# Recognizing the strands and loops of a Nannocystis virulence-associated protein

How can a pair of helices grip a surface that is nearly bare in one place and bristling with aromatic rings in another? This site on a virulence-associated protein from Nannocystis poses that problem. Its strands mix glycine and alanine with longer polar residues, while its loops present bulky hydrophobic side chains. A binder has to reconcile these shapes and pay for any polar group it takes out of water.

The target sequence is: MSTIISRDIVAHDLRSALHGKLDPAKLDEACRKICATSTSYSANGSVASFIFYLQFQVNITTSGGKSFNGKAGGASTPGGGALYGDVYTDNLDLLYRATHSFQFTGTPVYFSLVFFDGSSNVLGTFQSGAVSIVSGIGGGTGSWS

The starting design, a 63-residue minibinder, is: DLFDRFHREYLEPREREYDRMFRRFVAALKRGDIEEAKRFQRRFEEEGFKVKKAFEDFARRNQ

Folding the sequences together gives this model.
């Protein structure tokens, strides 16, 4: 049973990171979807940080699950580690098909990726508690395969 | 802008090597090779500080 990080905290941090960068109406809808989504899929992942350049992998571990690979810019502590958590999405096939970009947040308490399509609509999130390996914020591009 | 130029000039040429390092790190984690995973963690830290210094130098040369 994964420790549930409040989606309100994830949404709050997303709003802080993207204020002035994303259309306010889209950001409001993104935050609403993050808080409302209840369907989850067990997942793990990996992160590496070169301070201003980061790489991520997220694996959905259910049968037939796909892997996300992404690269980001941002500002974070250097290092790397494993991530354990869940992917939250209302439509897994759409998440796999349409993911184009993402925003990450890492703190001592949680690690989160928020996945977007090419029009900056939220498709889902990966949320990991427990291990603080990389602390920072940023965004980039990636896809599921 | 300044960071976009740094990314193009410094980071893009190094992305293939960073990708290779990450793939090896992920493989080490998946097989439970703790010592190799720790070696890559140190390499990420070392390379990260080189990137930070390179950006500071780049910024100084451009202002």
């Amino acid at each position: 049973m994964s420790t549930i990080i409040s989606r309100d905290i994830v949404a709050h941090d997303l709003r802080s990171a993207l204020h002035g960068k994303l259309d306010p109406a889209k950001l409001d809808e993104a935050c609403r979807k993050i808080c409302a989504t209840s369907t989850s899929y067990s997942a793990n992942g990996s992160v590496a940080s070169f301070i201003f350049y980061l790489q991520f992998q997220v694996n959905i571990t259910t049968s037939g699950g796909k892997s996300f690979n992404g690269k980001a810019g941002g500002a974070s502590t250097p290092g790397g580690g494993a991530l354990y958590g869940d992917v939250y999405t209302d439509n897994l096939d759409l998440l796999y098909r349409a993911t184009h970009s993402f925003q990450f947040t890492g703190t001592p308490v949680y690690f989160s990726l928020v996945f977007f399509d090419g029009s900056s609509n939220v498709l889902g999130t990966f949320q990991s508690g427990a291990v603080s390996i990389v602390s920072g914020i940023g965004g980039g591009t990636g896809s599921w395969s | 802008d300044l960071f976009d130029r740094f990314h193009r000039e410094y980071l893009e040429p190094r992305e293939r090597e960073y990708d290779r390092m990450f793939r090896r790190f992920v493989a080490a984690l998946k097989r439970g090779d703790i010592e190799e995973a720790k070696r890559f963690q140190r390499r990420f830290e070392e390379e990260g500080f080189k990137v930070k210094k390179a950006f500071e130098d780049f910024a100084r040369r451009n202002q």

All structures and binding effects described here are inferred by computation, not observed in experiments.

At the start, the binder's first helix lays Glu15 and Tyr18 against target Tyr53, Phe22 across the strands around target Ala48 and Gln55, and Phe25 and Leu29 along target Gly80 to Ala82. Its second helix runs from target Gly80 toward the loop bearing target Phe50, Ile51 and Phe52. Each variant is made by editing the best design so far and is compared with it.

## Glu15 to Met and Phe55 to Tyr

Changing Glu15 to Met and Phe55 to Tyr is predicted to be severely damaging. Beforehand, Glu15 lies against target Tyr53 and Phe55 against target Phe52. The variant cannot be placed reliably on the target, so its contacts cannot show which edit is responsible. The starting design stands.

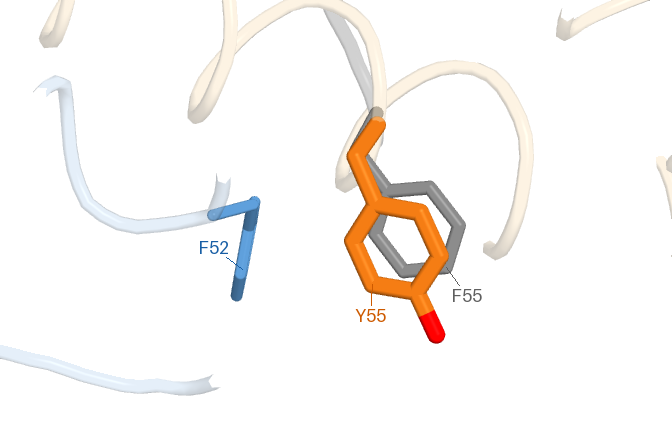
Phe55 to Tyr near target Phe52, with the variant laid onto the earlier design's pose, the old side chain in gray, the new one in orange and the target in blue. The close-ups each come from a single predicted structure, whose polar contacts are dashed; some don't hold up in repeat predictions, and the text doesn't count them.

## Tyr18 to Trp

With Tyr18 changed to Trp, computed binding goes up sharply. Like the tyrosine, this first-helix tryptophan rests against target Phe50 and Tyr53, and it adds a backbone hydrogen bond with target Gln55. The larger indole probably covers the aromatic patch more fully. Elsewhere, binder Phe6 gains contact with target Phe52, while the second helix loses contacts with target Ile51 and Pro78. Trp18 is carried forward.

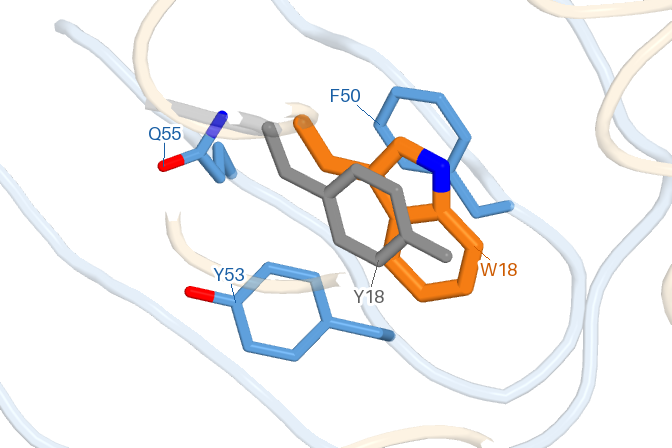
Tyr18 to Trp beside target Phe50, Tyr53 and Gln55.

## Phe55 to Tyr

On its own, Phe55 to Tyr underperforms badly in silico and is dropped. In the Trp18 design, Phe55 has no lasting contact with the target, whereas the tyrosine meets target Phe52. That added contact does not explain the loss, although the hydroxyl may be costly in nonpolar surroundings.

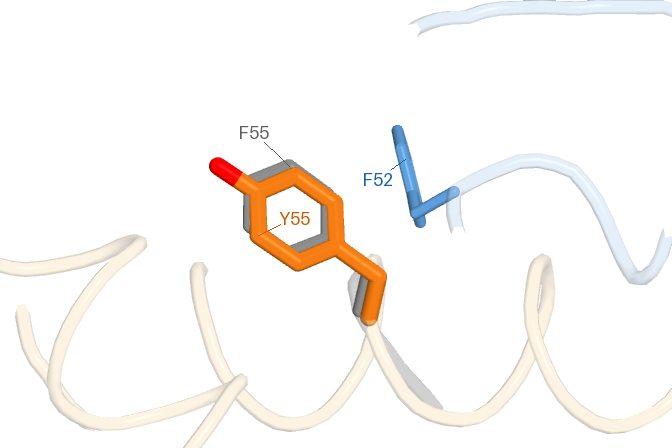
Phe55 to Tyr beside target Phe52.

## Glu15 to Met and Phe49 to Trp

The combination of Glu15 to Met and Phe49 to Trp is predicted to be advantageous. Met15 keeps the contact with target Tyr53, offering the ring an uncharged, polarizable neighbour. On the second helix, Trp49 reaches target Pro78, where Phe49 had no consistent partner. Aromatic faces often pair well with proline, but either edit could supply the gain. Both are kept.

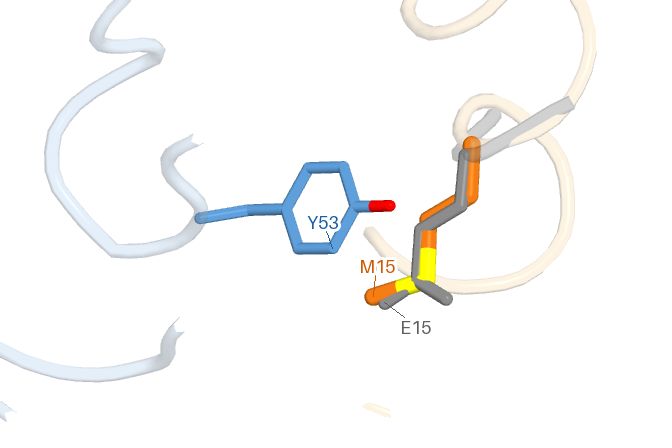
Glu15 to Met beside target Tyr53.

## Lys30 to Asn and Glu47 to Asn

Computed binding goes down steeply when Lys30 and Glu47 both become Asn. In the best design so far, Lys30 donates a hydrogen bond to target Gln57, which the shorter asparagine does not maintain. Position 47 still touches target Phe50 but loses its charge. The missing bond may matter, as may asparagine's poor fit in helices. Neither edit is kept.

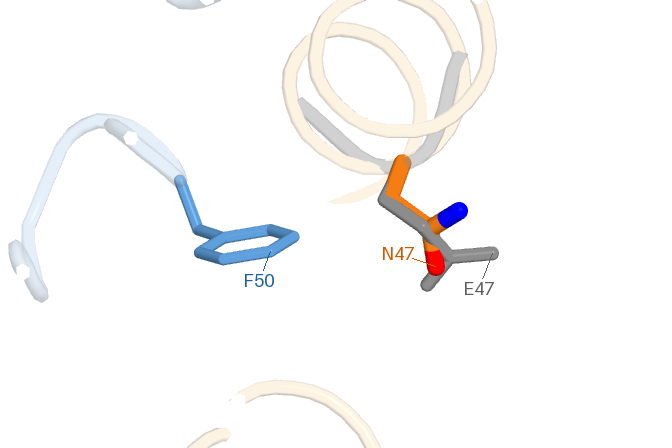
Glu47 to Asn beside target Phe50.

## Phe25 to Leu and Glu45 to Lys

Phe25 to Leu with Glu45 to Lys is predicted to be very damaging, and the pair is discarded. Phe25 covers target Gly81, which leucine only grazes. A flat ring plausibly suits the backbone that glycine leaves exposed. Position 45 skims target Pro78 and Gly79 with either charge, and binder Lys30 loses its bond to target Gln57. The effects of the two edits cannot be separated.

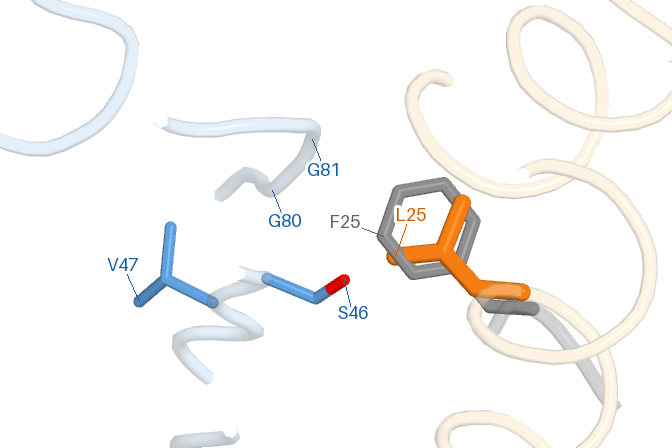
Phe25 to Leu near target Ser46, Val47, Gly80 and Gly81.

## Phe6 to Val and Phe44 to Leu

The variant with Phe6 to Val and Phe44 to Leu falls far short in silico and is set aside. Phe6 normally meets target Phe52, while Phe44 spans target Ala48, Phe50, Gly79 and Gly80. No dependable bound arrangement emerges after the edits, perhaps because the smaller side chains leave both patches poorly covered.

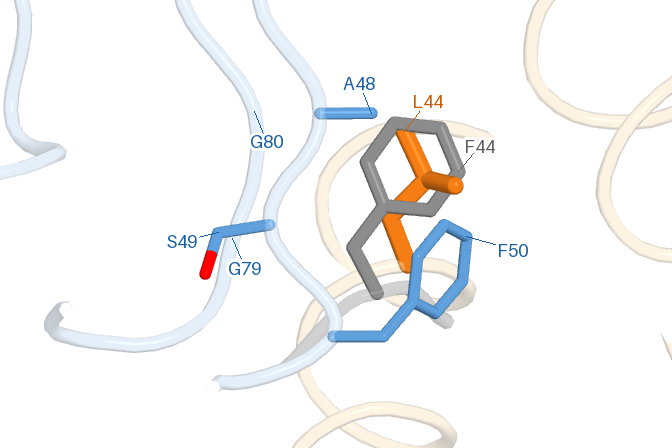
Phe44 to Leu near target Ala48, Phe50, Gly79 and Gly80.

## Phe55 to Tyr

Made in the design that carries Met15 and Trp49, Phe55 to Tyr again sends computed binding far down. Both rings contact target Phe52 here, so the contacts offer no explanation. Since the residues differ only by a hydroxyl, the repeated result suggests that this group is poorly accommodated. Phe55 stays.

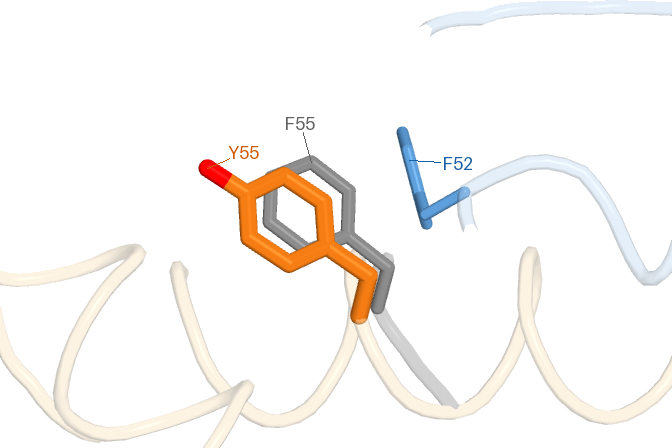
Phe55 to Tyr next to target Phe52.

## Trp18 to Thr and Phe22 to His

Together, Trp18 to Thr and Phe22 to His are predicted to be highly damaging. Trp18 covers target Phe50 and Tyr53, and Phe22 bridges target Ser46 to Ala48 and Gln55 to Gln57. The edits shrink one side chain and make the other more polar, probably weakening the middle of the interface, although the variant's position is too uncertain to inspect. Both original residues remain.

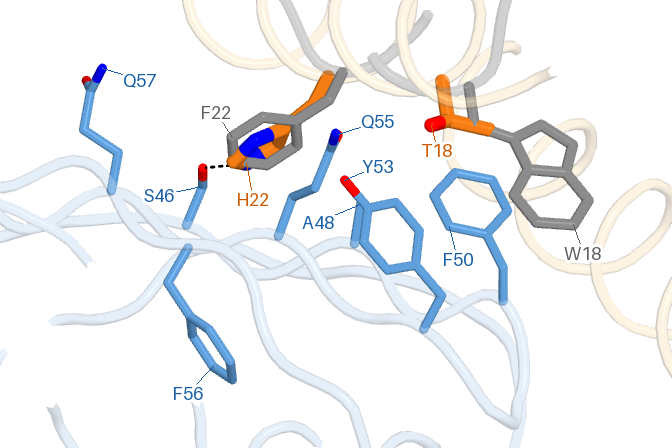
Trp18 to Thr and Phe22 to His near target Ala48, Phe50, Tyr53 and Gln55.

## Phe22 to Leu and Lys30 to Val

Phe22 to Leu with Lys30 to Val underperforms by a wide margin in silico and is not retained. No trustworthy model of the complex results. Leucine is hydrophobic but lacks the flat face that Phe22 lays across the strands, and valine cannot replace the lysine's hydrogen bond to target Gln57. Either loss could contribute.

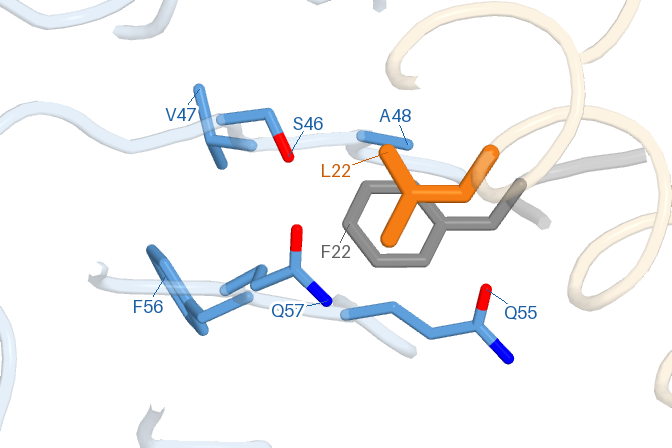
Phe22 to Leu over target Ser46 to Ala48 and Gln55 to Gln57.

## Asp19 to Asn and Phe44 to Leu

Computed binding drops heavily with Asp19 to Asn and Phe44 to Leu, so neither is adopted. Asp19 makes a hydrogen bond to target Tyr53 and a salt bridge to target Lys71, and a neutral amide cannot keep that charge pairing. The variant has no well-defined placement. It shares Leu44 with an earlier unfavorable pair, which casts suspicion on that edit without isolating it.

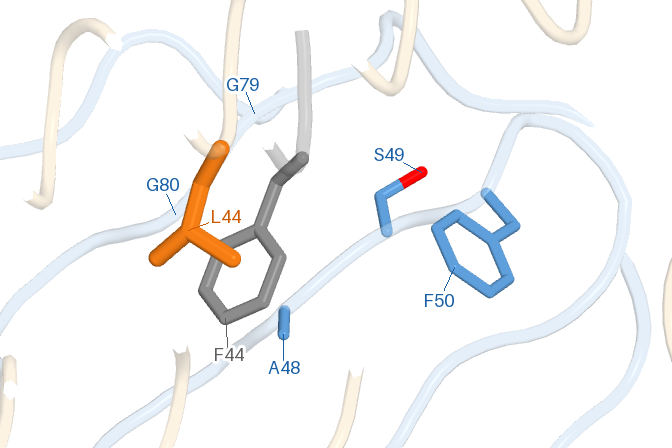
Phe44 to Leu beside target Ala48 to Phe50, Gly79 and Gly80.

## Leu11 to Met

Leu11 to Met is predicted to be tolerated, with essentially no change. Leucine only brushes target Phe52, whereas methionine settles against it, and binder Trp49 and Lys52 pick up target Ile51. The cost of ordering a flexible side chain may offset the extra packing. The best design so far keeps Leu11.

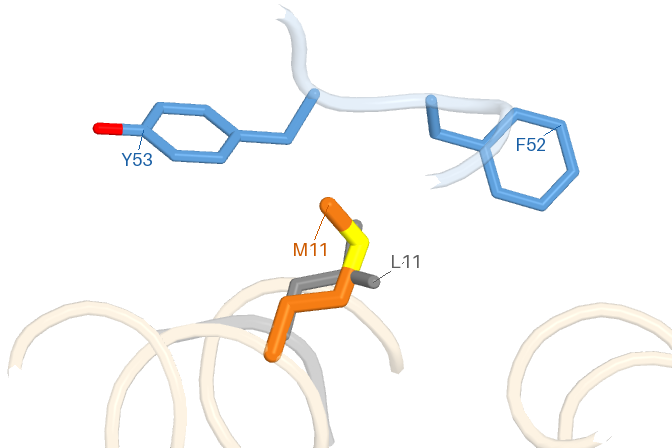
Leu11 to Met near target Phe52 and Tyr53.

## Gln41 to Val and Val51 to Ala

The variant with Gln41 to Val and Val51 to Ala outperforms the best design so far in silico. Position 41 trades a hydrogen bond to the backbone of target Gly80 for nonpolar packing on target Gly79 and Gly80. Val51 presses on target Phe52, which Ala51 touches only lightly.

Other contacts shift too: binder Leu11, Glu45 and Trp49 engage target Phe52, Pro78 and Ile51 respectively, while binder Phe44 leaves target Gly80. Smaller side chains may let the second helix seat differently, but the credit belongs to the pair. Both are carried forward.

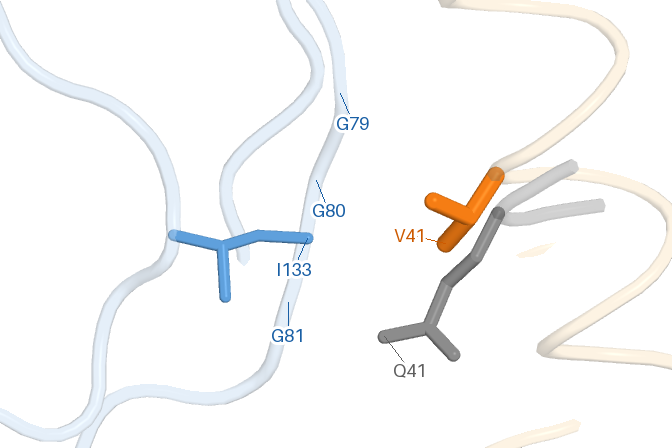
Gln41 to Val near target Gly79, Gly80, Gly81 and Ile133.

## Phe22 to Asn and Leu29 to Phe

Phe22 to Asn with Leu29 to Phe is predicted to be strongly damaging and is left behind. Of the broad footprint of Phe22, asparagine keeps only target Ala48 and Gln55. Phe29 retains target Ala82 and adds target Tyr84, but binder Lys30 loses its bond to target Gln57. New contact at the edge apparently cannot make up for these losses.

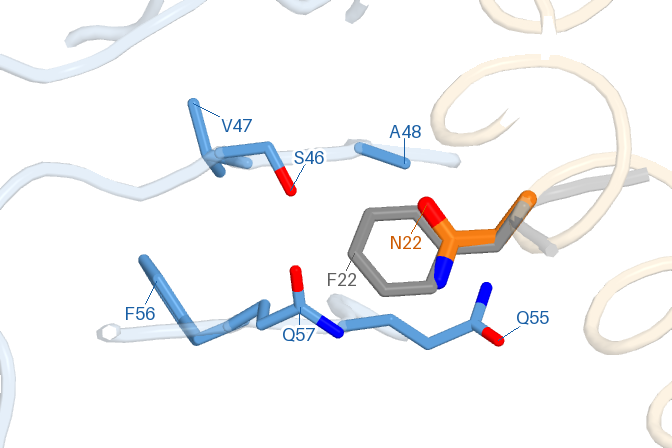
Phe22 to Asn over target Ser46 to Ala48 and Gln55 to Gln57.

## Gly48 to Ala

Changing Gly48 to Ala brings computed binding down sharply. The glycine lies just within reach of target Phe50, Ile51 and Pro78, and alanine makes firmer contact with the first two. Alanine usually stabilizes a helix, so the likelier problem is space: even a methyl group may hinder the loop's close approach. Gly48 is retained.

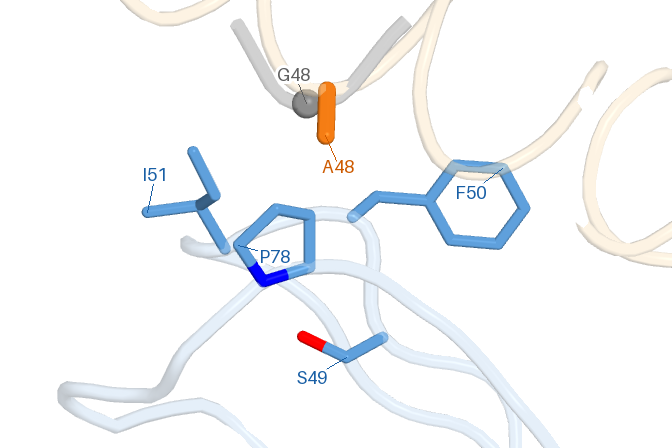
Binder Gly48 to Ala near target Ser49, Phe50, Ile51 and Pro78.

## Phe22 to Tyr and Phe25 to Leu

Phe22 to Tyr with Phe25 to Leu greatly underperforms in silico, and neither is kept. The binder's position becomes uncertain. Tyrosine adds a hydroxyl to a ring lying close against the target's strands, while leucine removes the ring over target Gly81. Because Leu25 also appears in an earlier unfavorable pair, Tyr22 cannot be assigned the blame.

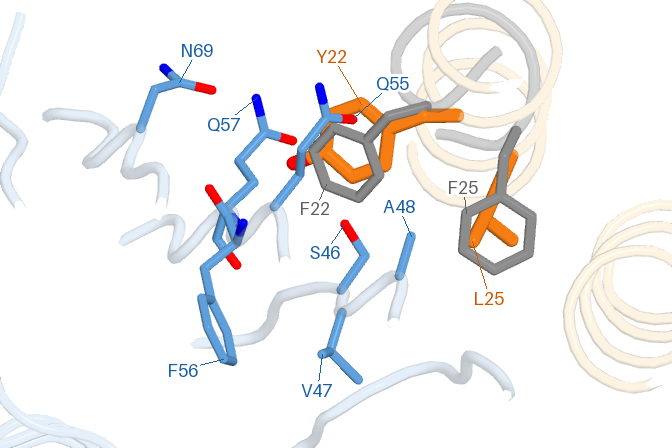
Phe22 to Tyr and Phe25 to Leu near target Ser46 to Ala48, Gln55 to Gln57 and Asn69.

## Phe22 to Ile and Glu47 to Ile

Computed binding goes down when Phe22 and Glu47 both become Ile, though less than in the other variants that alter position 22. Ile22 contacts target Ala48, Phe50 and Gln55 but gives up target Ser46, Val47, Phe56 and Gln57. Position 47 stays against target Phe50. Binder Trp18 loses its hydrogen bond with target Gln55 as binder Asp19 gains one, and binder Phe25 spreads onto target Ala48 and Gly80. These adjustments may soften the loss, but the edits are not adopted.

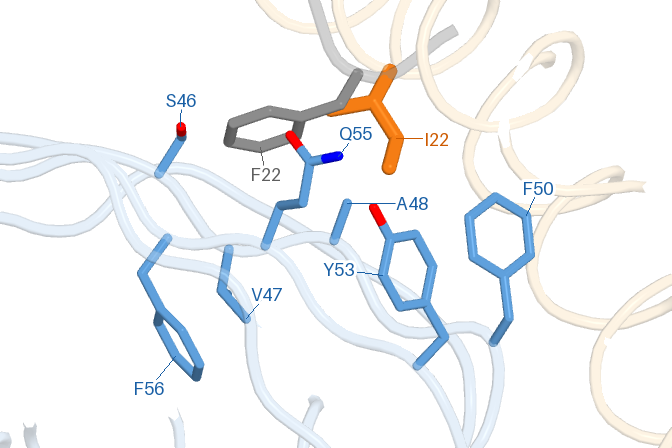
Phe22 to Ile near target Ala48, Phe50, Tyr53 and Gln55.

## Phe3 to Asn and Phe25 to Asp

Phe3 to Asn with Phe25 to Asp is predicted to be severely damaging. The original rings cover target Phe52 and Gly81 respectively, and without them no convincing complex is modelled. Small polar replacements offer less surface and are probably costly to take out of water, especially the charged aspartate. Both phenylalanines stay.

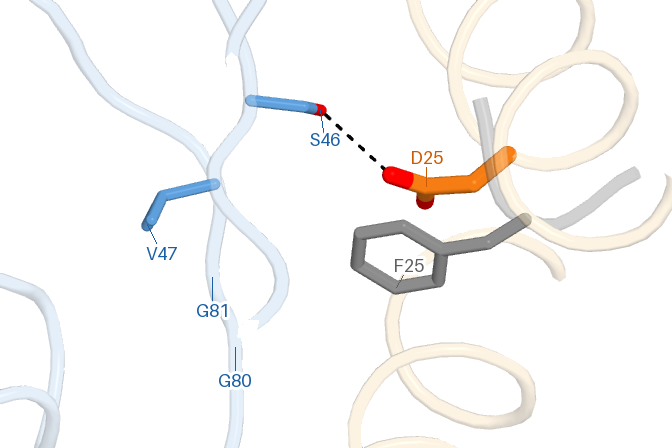
Phe25 to Asp near target Ser46, Val47, Gly80 and Gly81.

## Ala59 to Val

Ala59 to Val leaves computed binding about level. Neither side chain, near the end of the second helix, makes sustained contact with the target, which fits the neutral result. Ala59 is kept.

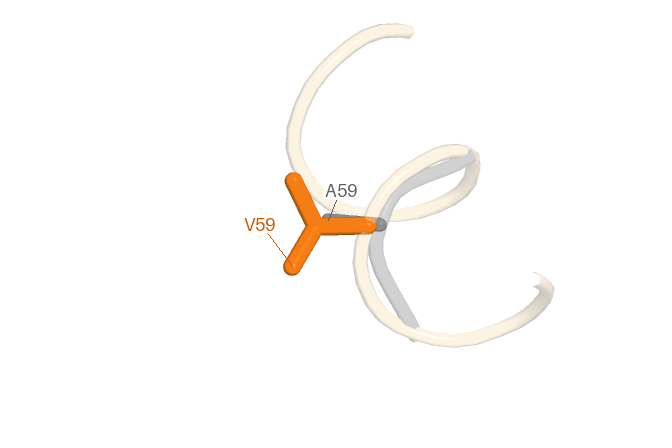
Ala59 to Val, with no target residue close enough to be drawn.

## What this target asks of a binder

The best design overall carries Glu15 to Met, Tyr18 to Trp, Gln41 to Val, Phe49 to Trp and Val51 to Ala. It far outperforms the start in silico, and its interface is predicted with confidence.

Its sequence is: DLFDRFHREYLEPRMREWDRMFRRFVAALKRGDIEEAKRFVRRFEEEGWKAKKAFEDFARRNQ

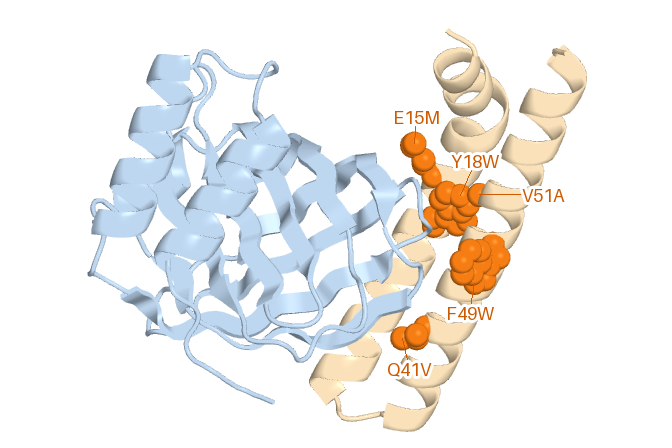
The whole final complex, with the target in pale blue, the binder in pale orange and the side chains that differ from the start as orange spheres.

The predictions favor broad aromatic faces at the centre of the interface. Tryptophan at binder position 18, against target Phe50 and Tyr53, is the only gain traced to a single edit. Phenylalanine is favored at binder positions 22, 25 and 44, over strands rich in small residues, although that evidence comes entirely from paired edits.

Around target Phe52, the favored design gathers binder Phe3, Phe6, Leu11 and Phe55 into a nonpolar cluster. Binder Met15 and Trp49, on target Tyr53 and Pro78, are favored as a pair, as are the compact Val41 and Ala51. Polar links remain from binder Asp19 to target Tyr53 and Lys71, and from binder Lys30 to target Gln57, though neither residue is tested alone.

The predictions argue against making the central rings smaller or more polar, adding a hydroxyl at binder position 55, or placing even a methyl group on binder Gly48. They also caution against treating every new contact as a gain. What they favor is large, flat side chains over the target's strands, with room left for its projecting loop.